# Substitutions in a nanobody against a phosphate ABC transporter substrate-binding protein

The target is a phosphate ABC transporter substrate-binding protein from Burkholderiales.

Target sequence: MIALSALAGGMLAGAPALAADVYVIANSGLELSADDIRDVFIGEKQVAGSAKIVPLDNAGLQKAFLEKAIKLDATKYGAIWTKKGFRDGLNPPPVKSGDAEVIAAVKSTPGAVGYVSSAPAGVKVVQKY

Starting nanobody, numbered sequentially along the chain: QVQLQESGGGLVQAGGSLRLSCTTSGFTFSNFFLSWFRQAPGEEREFVGAINVRYDATDYADSVKGRFTISRDNAKNTFYLQMNSLKTEDTAVYYCAKRDVLPDPPEEPSKYYWGQGTQVTVSS

Here is the predicted structure of the unmutated complex.
């Protein structure tokens, strides 16, 4: 019988969400290596050369980013920033609601680095996870 | 207008327990820190502990770690400091405070909002 209807692009169902790629993107003026990404997001690196780094979190992708790139769960990530916020005076990364807002902020903000679920055209990609 | 009001202070014997409350109003933004500070007579205000509201994650000063616990009840707009195994050195006016984690712009300074304080006195 015809397998055509099984063309189900069954790729809708779950695998994409569980295997979702995470692309770290940066403002064109920011020189940041992939090796520095973890330190930036846990508050251990605040500058790249003379540029202040502005890390941005993405609410819709944060769990995947923390698991893949940072190797922390949200609770431990929050504990790091609670300590740095009160002991070191550092602010946690601002949280954008999704990819579009991260892309806009990365394009418009010197030193910005964020992450999104698909590689945007015309934006510097630092690392895929 | 941001308002913070402490309650639950009082006199307690060493080894005892007390629970402070901080009722909050005038803000709905969810990305901020809520914290407890204390000030003994003649001393500077000292950090006790904080909660990052977004992550429900806490941090404590070494002097109180393991004895004090911060928690919150969002339905009541209240956060708490549970103080156990109290020592005379814990005697102080206790303040709750709020500090925003501003989303943008990065140039704005963080601002603290303070309650009026509640006295805790630990007797031997």
């Amino acid at each position: 019988m015809i397998a055509l209807s099984a063309l189900a692009g069954g790729m809708l169902a779950g695998a994409p969400a569980l295997a979702a790629d995470v692309y770290v993107i940066a403002n064109s003026g920011l020189e940041l290596s992939a090796d520095d990404i973890r330190d930036v997001f846990i508050g251990e690196k605040q500058v790249a050369g003379s540029a202040k780094i502005v890390p941005l979190d993405n609410a819709g992708l944060q769990k995947a980013f923390l698991e893949k790139a940072i190797k922390l769960d949200a609770t431990k990530y929050g504990a790091i920033w609670t300590k740095k916020g009160f002991r070191d005076g550092l602010n946690p990364p601002p949280v954008k609601s999704g990819d579009a807002e991260v892309i806009a902020a990365v394009k418009s903000t010197p030193g910005a680095v964020g992450y999104v679920s698909s590689a945007p055209a015309g934006v510097k990609v630092v690392q895929k996870y | 207008q941001v308002q913070l009001q402490e309650s639950g202070g009082g006199l307690v014997q060493a080894g005892g327990s007390l629970r402070l409350s901080c009722t909050t109003s005038g803000f709905t933004f969810s990305n901020f820190f809520l914290s407890w500070f204390r000030q003994a007579p003649g001393e500077e205000r000292e950090f006790v502990g904080a909660i990052n509201v977004r992550y429900d994650a806490t941090d404590y000063a070494d002097s109180v770690k393991g004895r004090f616990t911060i928690s919150r009840d969002n339905a009541k707009n209240t956060f708490y400091l549970q103080m156990n195994s109290l020592k005379t050195e814990d005697t102080a006016v206790y303040y709750c405070a709020k500090r925003d984690v501003l989303p943008d712009p990065p140039e704005e300074p963080s601002k603290y909002y303070w309650g009026q304080g509640t006295q805790v006195t630990v007797s031997s």

All structures and binding outcomes described here are computed predictions, and none comes from an assay.

## p.Phe33His

In comparison to the starting sequence, the binder carrying p.Phe33His shows a large loss of predicted affinity. Phe33, in CDR1, rests against target Trp81, Thr82, Phe86 and Pro92. The histidine variant cannot be placed reliably on the target, so its contacts are unknown. A smaller, polar ring probably suits this largely nonpolar patch poorly. The starting sequence remains the parent.

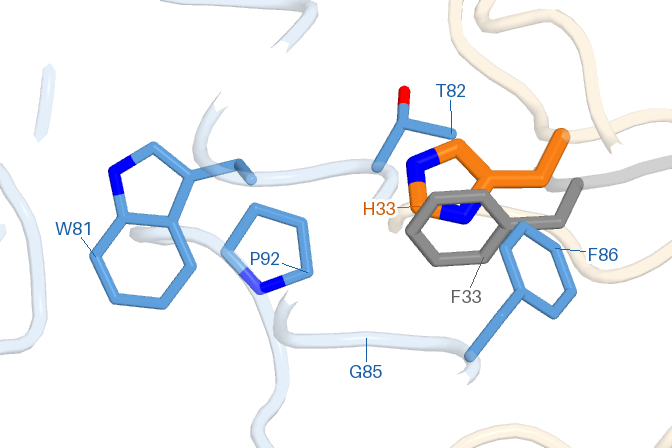
Binder p.Phe33His, with the old side chain in gray, the new one in orange, and target Trp81, Thr82, Gly85, Phe86 and Pro92 in blue. Dashes in these pictures mark polar contacts in a single prediction; some don't hold up in repeat predictions, and the text doesn't count them.

## p.Asp59Gln

Computed against the parent sequence, p.Asp59Gln is strongly negative for binding. Asp59, in CDR2, lies against target Thr82 and Lys83 and forms a salt bridge with target Arg87. Glutamine yields no dependable model of the complex. Its amide carries no charge, which suggests that this basic stretch of helix needs an acidic partner. Asp59 stays.

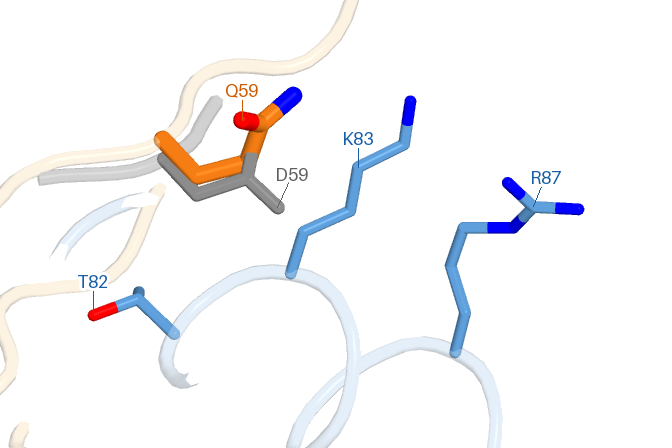
Binder p.Asp59Gln beside target Thr82, Lys83 and Arg87.

## p.Arg99Gly

Against the parent sequence, the p.Arg99Gly variant loses heavily on predicted affinity. Arg99, in CDR3, hydrogen bonds to the backbone of target Gly85 and Leu90. With glycine, no convincing bound arrangement emerges. Removing the side chain eliminates its hydrogen bond donors and may also loosen the loop. Arg99 is retained.

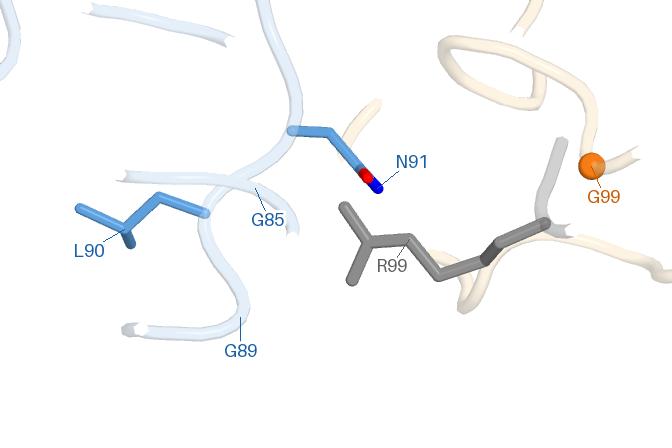
Binder p.Arg99Gly beside target Gly85, Gly89, Leu90 and Asn91.

## p.Asn52Leu

The predicted effect of p.Asn52Leu on binding, judged against the parent sequence, is an improvement. Asn52, in CDR2, touches only target Thr82, whereas leucine also reaches target Trp81 and Pro92. Some packing disappears elsewhere: that of binder Tyr55 with target Gln62 and Ala74, and of binder Arg99 with target Gly85. Fuller coverage of the nonpolar patch appears to outweigh these losses. Leu52 enters the parent sequence.

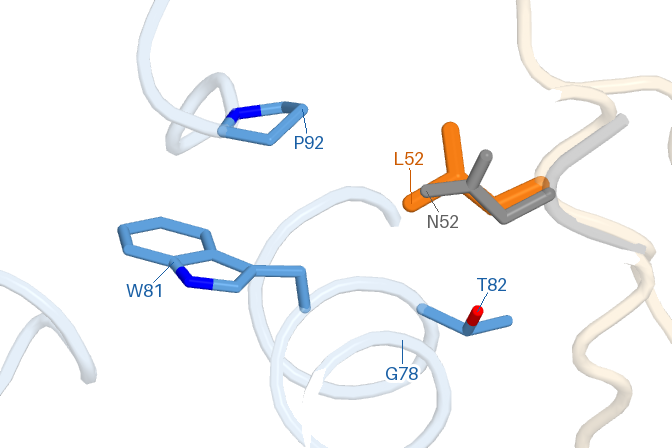
Binder p.Asn52Leu with target Gly78, Trp81, Thr82 and Pro92.

## p.Tyr112Asp

In comparison to the parent sequence, the binder carrying p.Tyr112Asp shows a gain in predicted affinity. Tyr112, in CDR3, touches target Phe86 in the starting design but has no persistent contact in the current parent, and aspartate makes none either. Binder Tyr55 does regain its packing with target Ala74, but no direct contact explains the gain. Asp112 is carried forward.

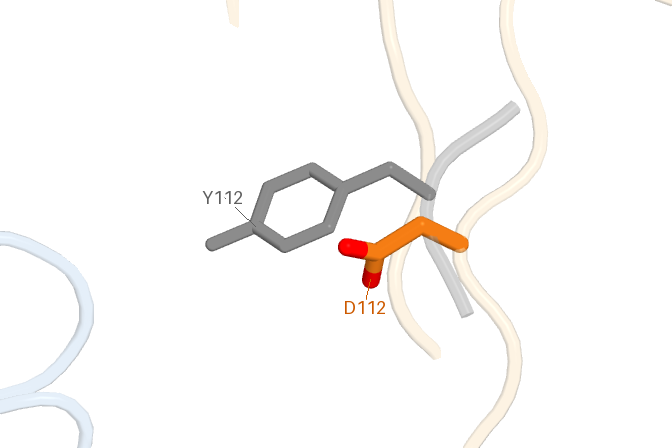
Binder p.Tyr112Asp, with no target residue near enough to draw.

## p.Glu107Gly

Computed against the parent sequence, p.Glu107Gly is essentially flat for binding. Neither residue at this CDR3 position engages the target consistently, which may explain the tolerance. A hydrogen bond appears between binder Ser110 and target Asn91, without evident benefit. The parent keeps Glu107.

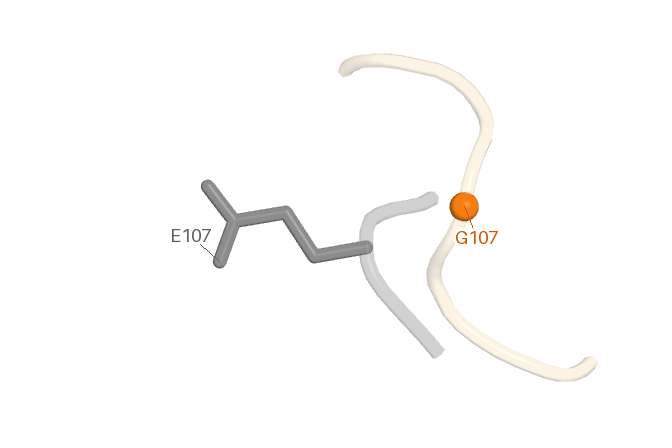
Binder p.Glu107Gly, with no target residue within drawing distance.

## p.Pro105Tyr

Against the parent sequence, the p.Pro105Tyr variant wins on predicted affinity. Pro105, in CDR3, only grazes target Val54. Tyrosine lies against target Pro94 and hydrogen bonds to target Lys52, while binder Arg99 gains packing with target Phe86. A long aromatic side chain with a polar tip seems well matched to this mixed surface. Tyr105 joins the parent sequence.

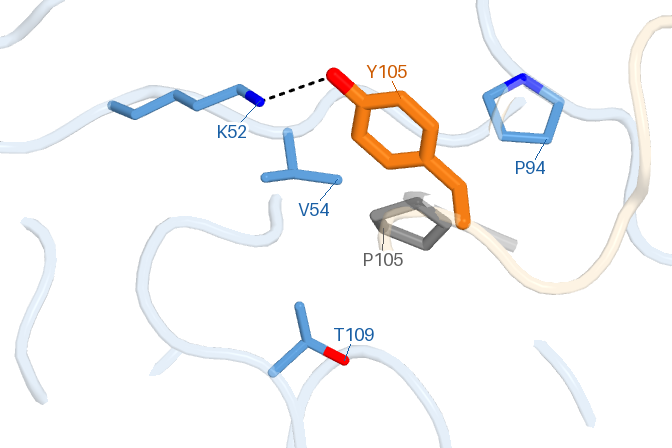
Binder p.Pro105Tyr with target Lys52, Val54, Pro94 and Thr109.

## p.Phe33Leu

The predicted effect of p.Phe33Leu on binding, judged against the parent sequence, is a reduction. Here Phe33 contacts target Gly85, Phe86 and Pro92. Leucine keeps Gly85 and picks up target Thr82 but leaves the other two, and binder Arg99 loses a hydrogen bond to target Asn91. Together with the histidine result, this suggests that the site favors a ring that is both broad and nonpolar. Phe33 stays.

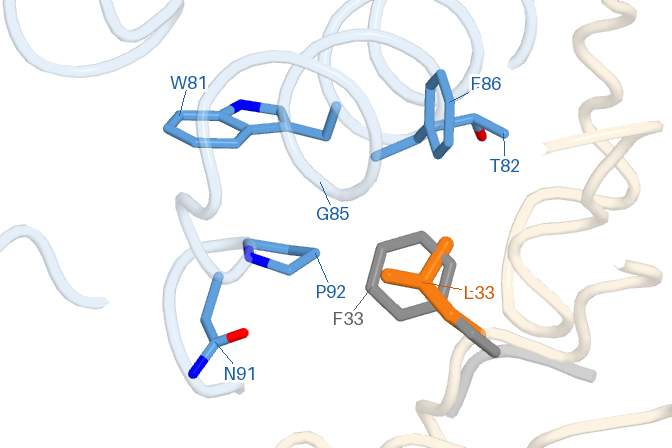
Binder p.Phe33Leu among target Trp81, Thr82, Gly85, Phe86, Asn91 and Pro92.

## p.Leu102Pro

In comparison to the parent sequence, the binder carrying p.Leu102Pro shows a gain in modelled affinity. Both residues at this CDR3 position merely brush target Pro94, and the changes occur elsewhere. Binder Asn31 gains a hydrogen bond to the backbone of target Pro93, and binder Tyr105 now packs against and hydrogen bonds to target Asn91. Proline restricts backbone rotation and may hold the loop in a favorable shape. Pro102 is adopted.

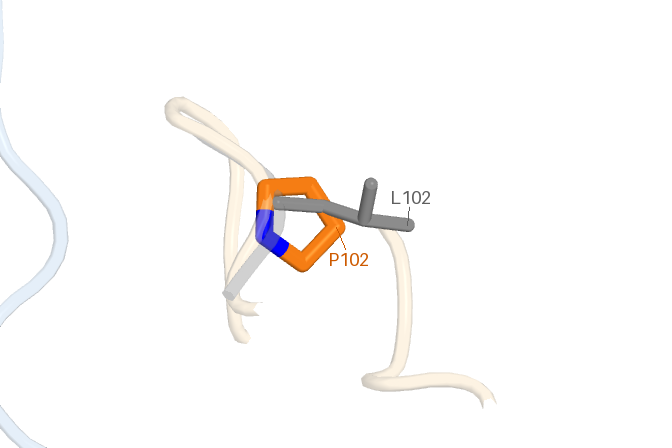
Binder p.Leu102Pro, with no target residue close enough to show.

## p.Tyr105Phe

Computed against the parent sequence, p.Tyr105Phe is negative for binding. Phenylalanine preserves the contact with target Pro94 and adds target Val54 and Thr109, but loses both the hydrogen bond and the packing with target Asn91. Because the two side chains differ only by a hydroxyl, that group probably helps to anchor the ring. Tyr105 is kept.

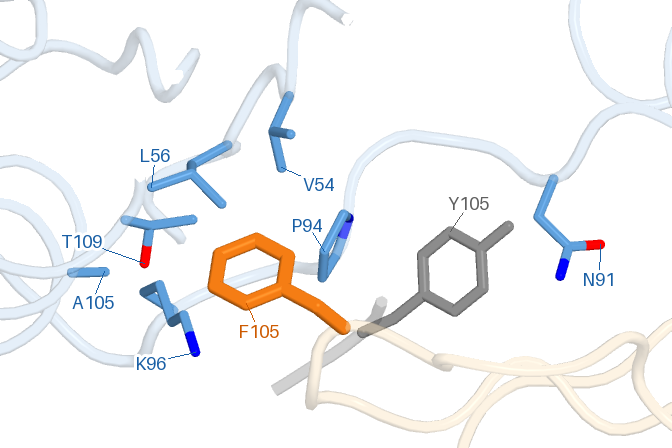
Binder p.Tyr105Phe with target residues including Val54, Asn91, Pro94 and Thr109.

## p.Arg54Leu

Against the parent sequence, the p.Arg54Leu variant roughly ties on predicted affinity. Arg54, in CDR2, hydrogen bonds to target Gln62 and leans on target Val95, whereas leucine just skims Val95. Binder Asn31 also loses its bond to target Pro93, and binder Tyr55 its packing with Gln62, while binder Arg99 gains contact with target Gly85. The contacts do not explain why these losses cost so little. Arg54 remains.

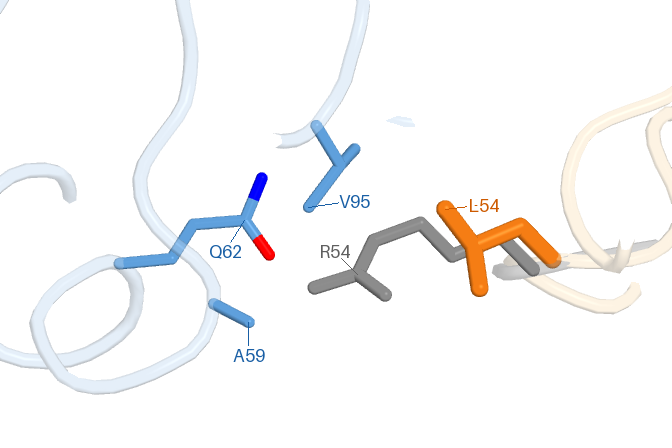
Binder p.Arg54Leu beside target Ala59, Gln62 and Val95.

## p.Pro106Ile

The predicted effect of p.Pro106Ile on binding, judged against the parent sequence, is a reduction. Pro106, in CDR3, sits against target Val54, but isoleucine finds no lasting partner. Binder Tyr105 picks up Val54 and a hydrogen bond to target Lys52. Meanwhile, binder Asn31, Arg99 and Val101 lose contacts with target Pro93, Phe86 and Asn91, respectively. Such scattered changes suggest that proline supports the loop's conformation. Pro106 stays.

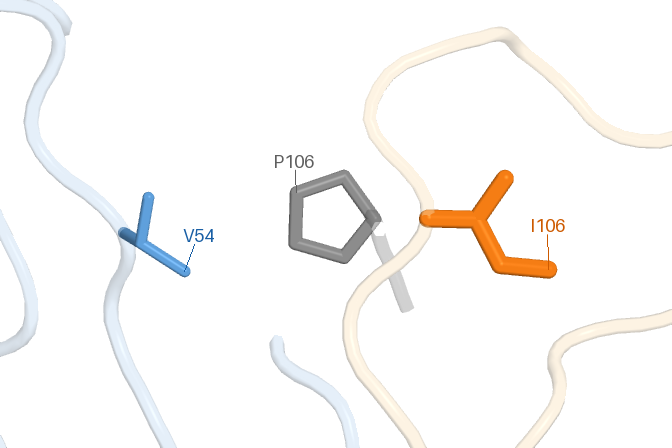
Binder p.Pro106Ile beside target Val54.

## p.Tyr105Pro

In comparison to the parent sequence, the binder carrying p.Tyr105Pro shows a loss of predicted affinity. This return to the starting residue keeps contact with target Pro94 but gives up target Asn91, as proline has no side-chain group for hydrogen bonding. Binder Asn31, Arg99 and Val101 lose the same contacts as in the preceding variant, so tyrosine may help to seat the wider interface. The parent is unchanged.

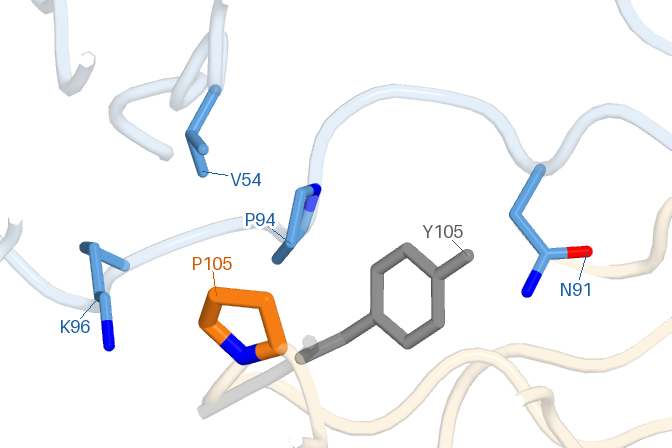
Binder p.Tyr105Pro with target Val54, Asn91, Pro94 and Lys96.

## p.Phe33Leu in the Pro102 background

Computed against the parent sequence, which now contains Pro102, p.Phe33Leu is again negative for binding. This time leucine retains target Gly85, Phe86 and Pro92, but exchanges target Trp81 for Thr82.

Binder Phe47, Ala97 and Pro106 gain packing with target Arg87, Phe86 and Thr109, respectively. However, binder Ala50 leaves Phe86, and the hydrogen bonds from binder Asn31 to target Pro93 and from binder Arg99 to target Asn91 disappear. The interface seems to shift around the smaller side chain without making up for the ring. Phe33 is retained.

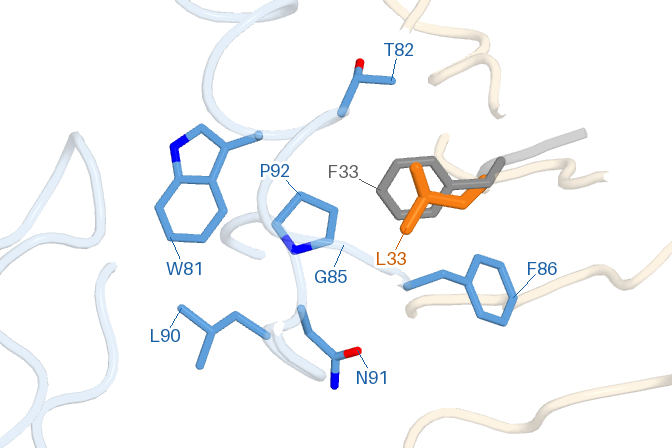
Binder p.Phe33Leu with target residues including Trp81, Thr82, Gly85, Phe86 and Pro92.

## p.Tyr105Leu

Against the parent sequence, the p.Tyr105Leu variant loses on predicted affinity. Leucine abandons target Asn91 and Pro94 and makes only glancing contact with target Thr109. Binder Asn31, Arg99 and Val101 again lose their respective contacts with target Pro93, Phe86 and Asn91. Lacking both ring and hydroxyl, leucine presumably cannot bridge this target loop as tyrosine does. Tyr105 stays.

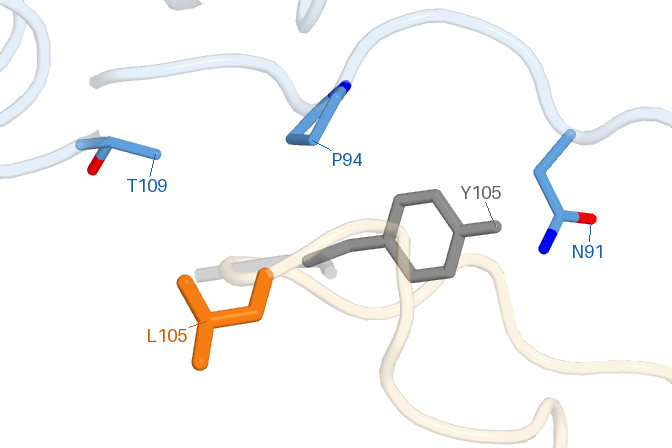
Binder p.Tyr105Leu beside target Asn91, Pro94 and Thr109.

## p.Asn52Leu, p.Leu102Pro, p.Pro105Tyr and p.Tyr112Asp together

The best design combines these four substitutions and is predicted to bind far better than the starting nanobody.

Final sequence: QVQLQESGGGLVQAGGSLRLSCTTSGFTFSNFFLSWFRQAPGEEREFVGAILVRYDATDYADSVKGRFTISRDNAKNTFYLQMNSLKTEDTAVYYCAKRDVPPDYPEEPSKDYWGQGTQVTVSS

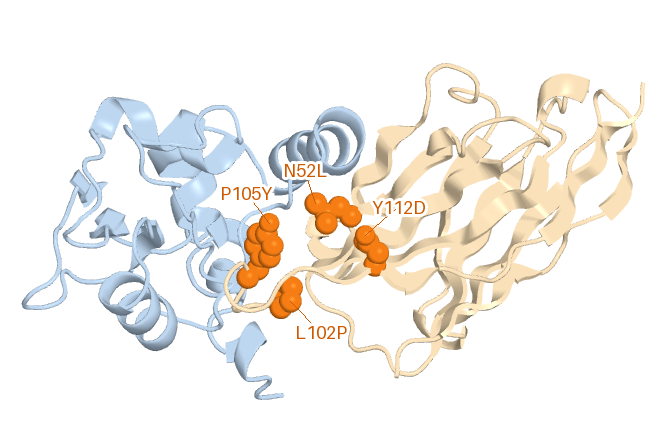
The whole final complex, with the target in pale blue, the binder in pale orange, and side chains that differ from the start as orange spheres.

The predictions favor nonpolar coverage of target Trp81, Phe86 and Pro92, with phenylalanine at binder position 33 and leucine at 52. Around this patch, they favor an acidic binder residue at 59 facing target Lys83 and Arg87, arginine at 99 reaching the backbone of target Gly85 and Leu90, and tyrosine at 105 engaging target Asn91 and Pro94. Prolines at binder positions 102 and 106 are preferred, probably for loop shape, as is aspartate at 112, for reasons that remain unclear. Binder positions 54 and 107 each tolerate the one substitution tried.

The changes to avoid in the binder, according to the predictions, are histidine or leucine at 33, a neutral amide at 59, loss of the side chain at 99, isoleucine at 106, and replacements at 105 that lack tyrosine's hydroxyl-bearing ring.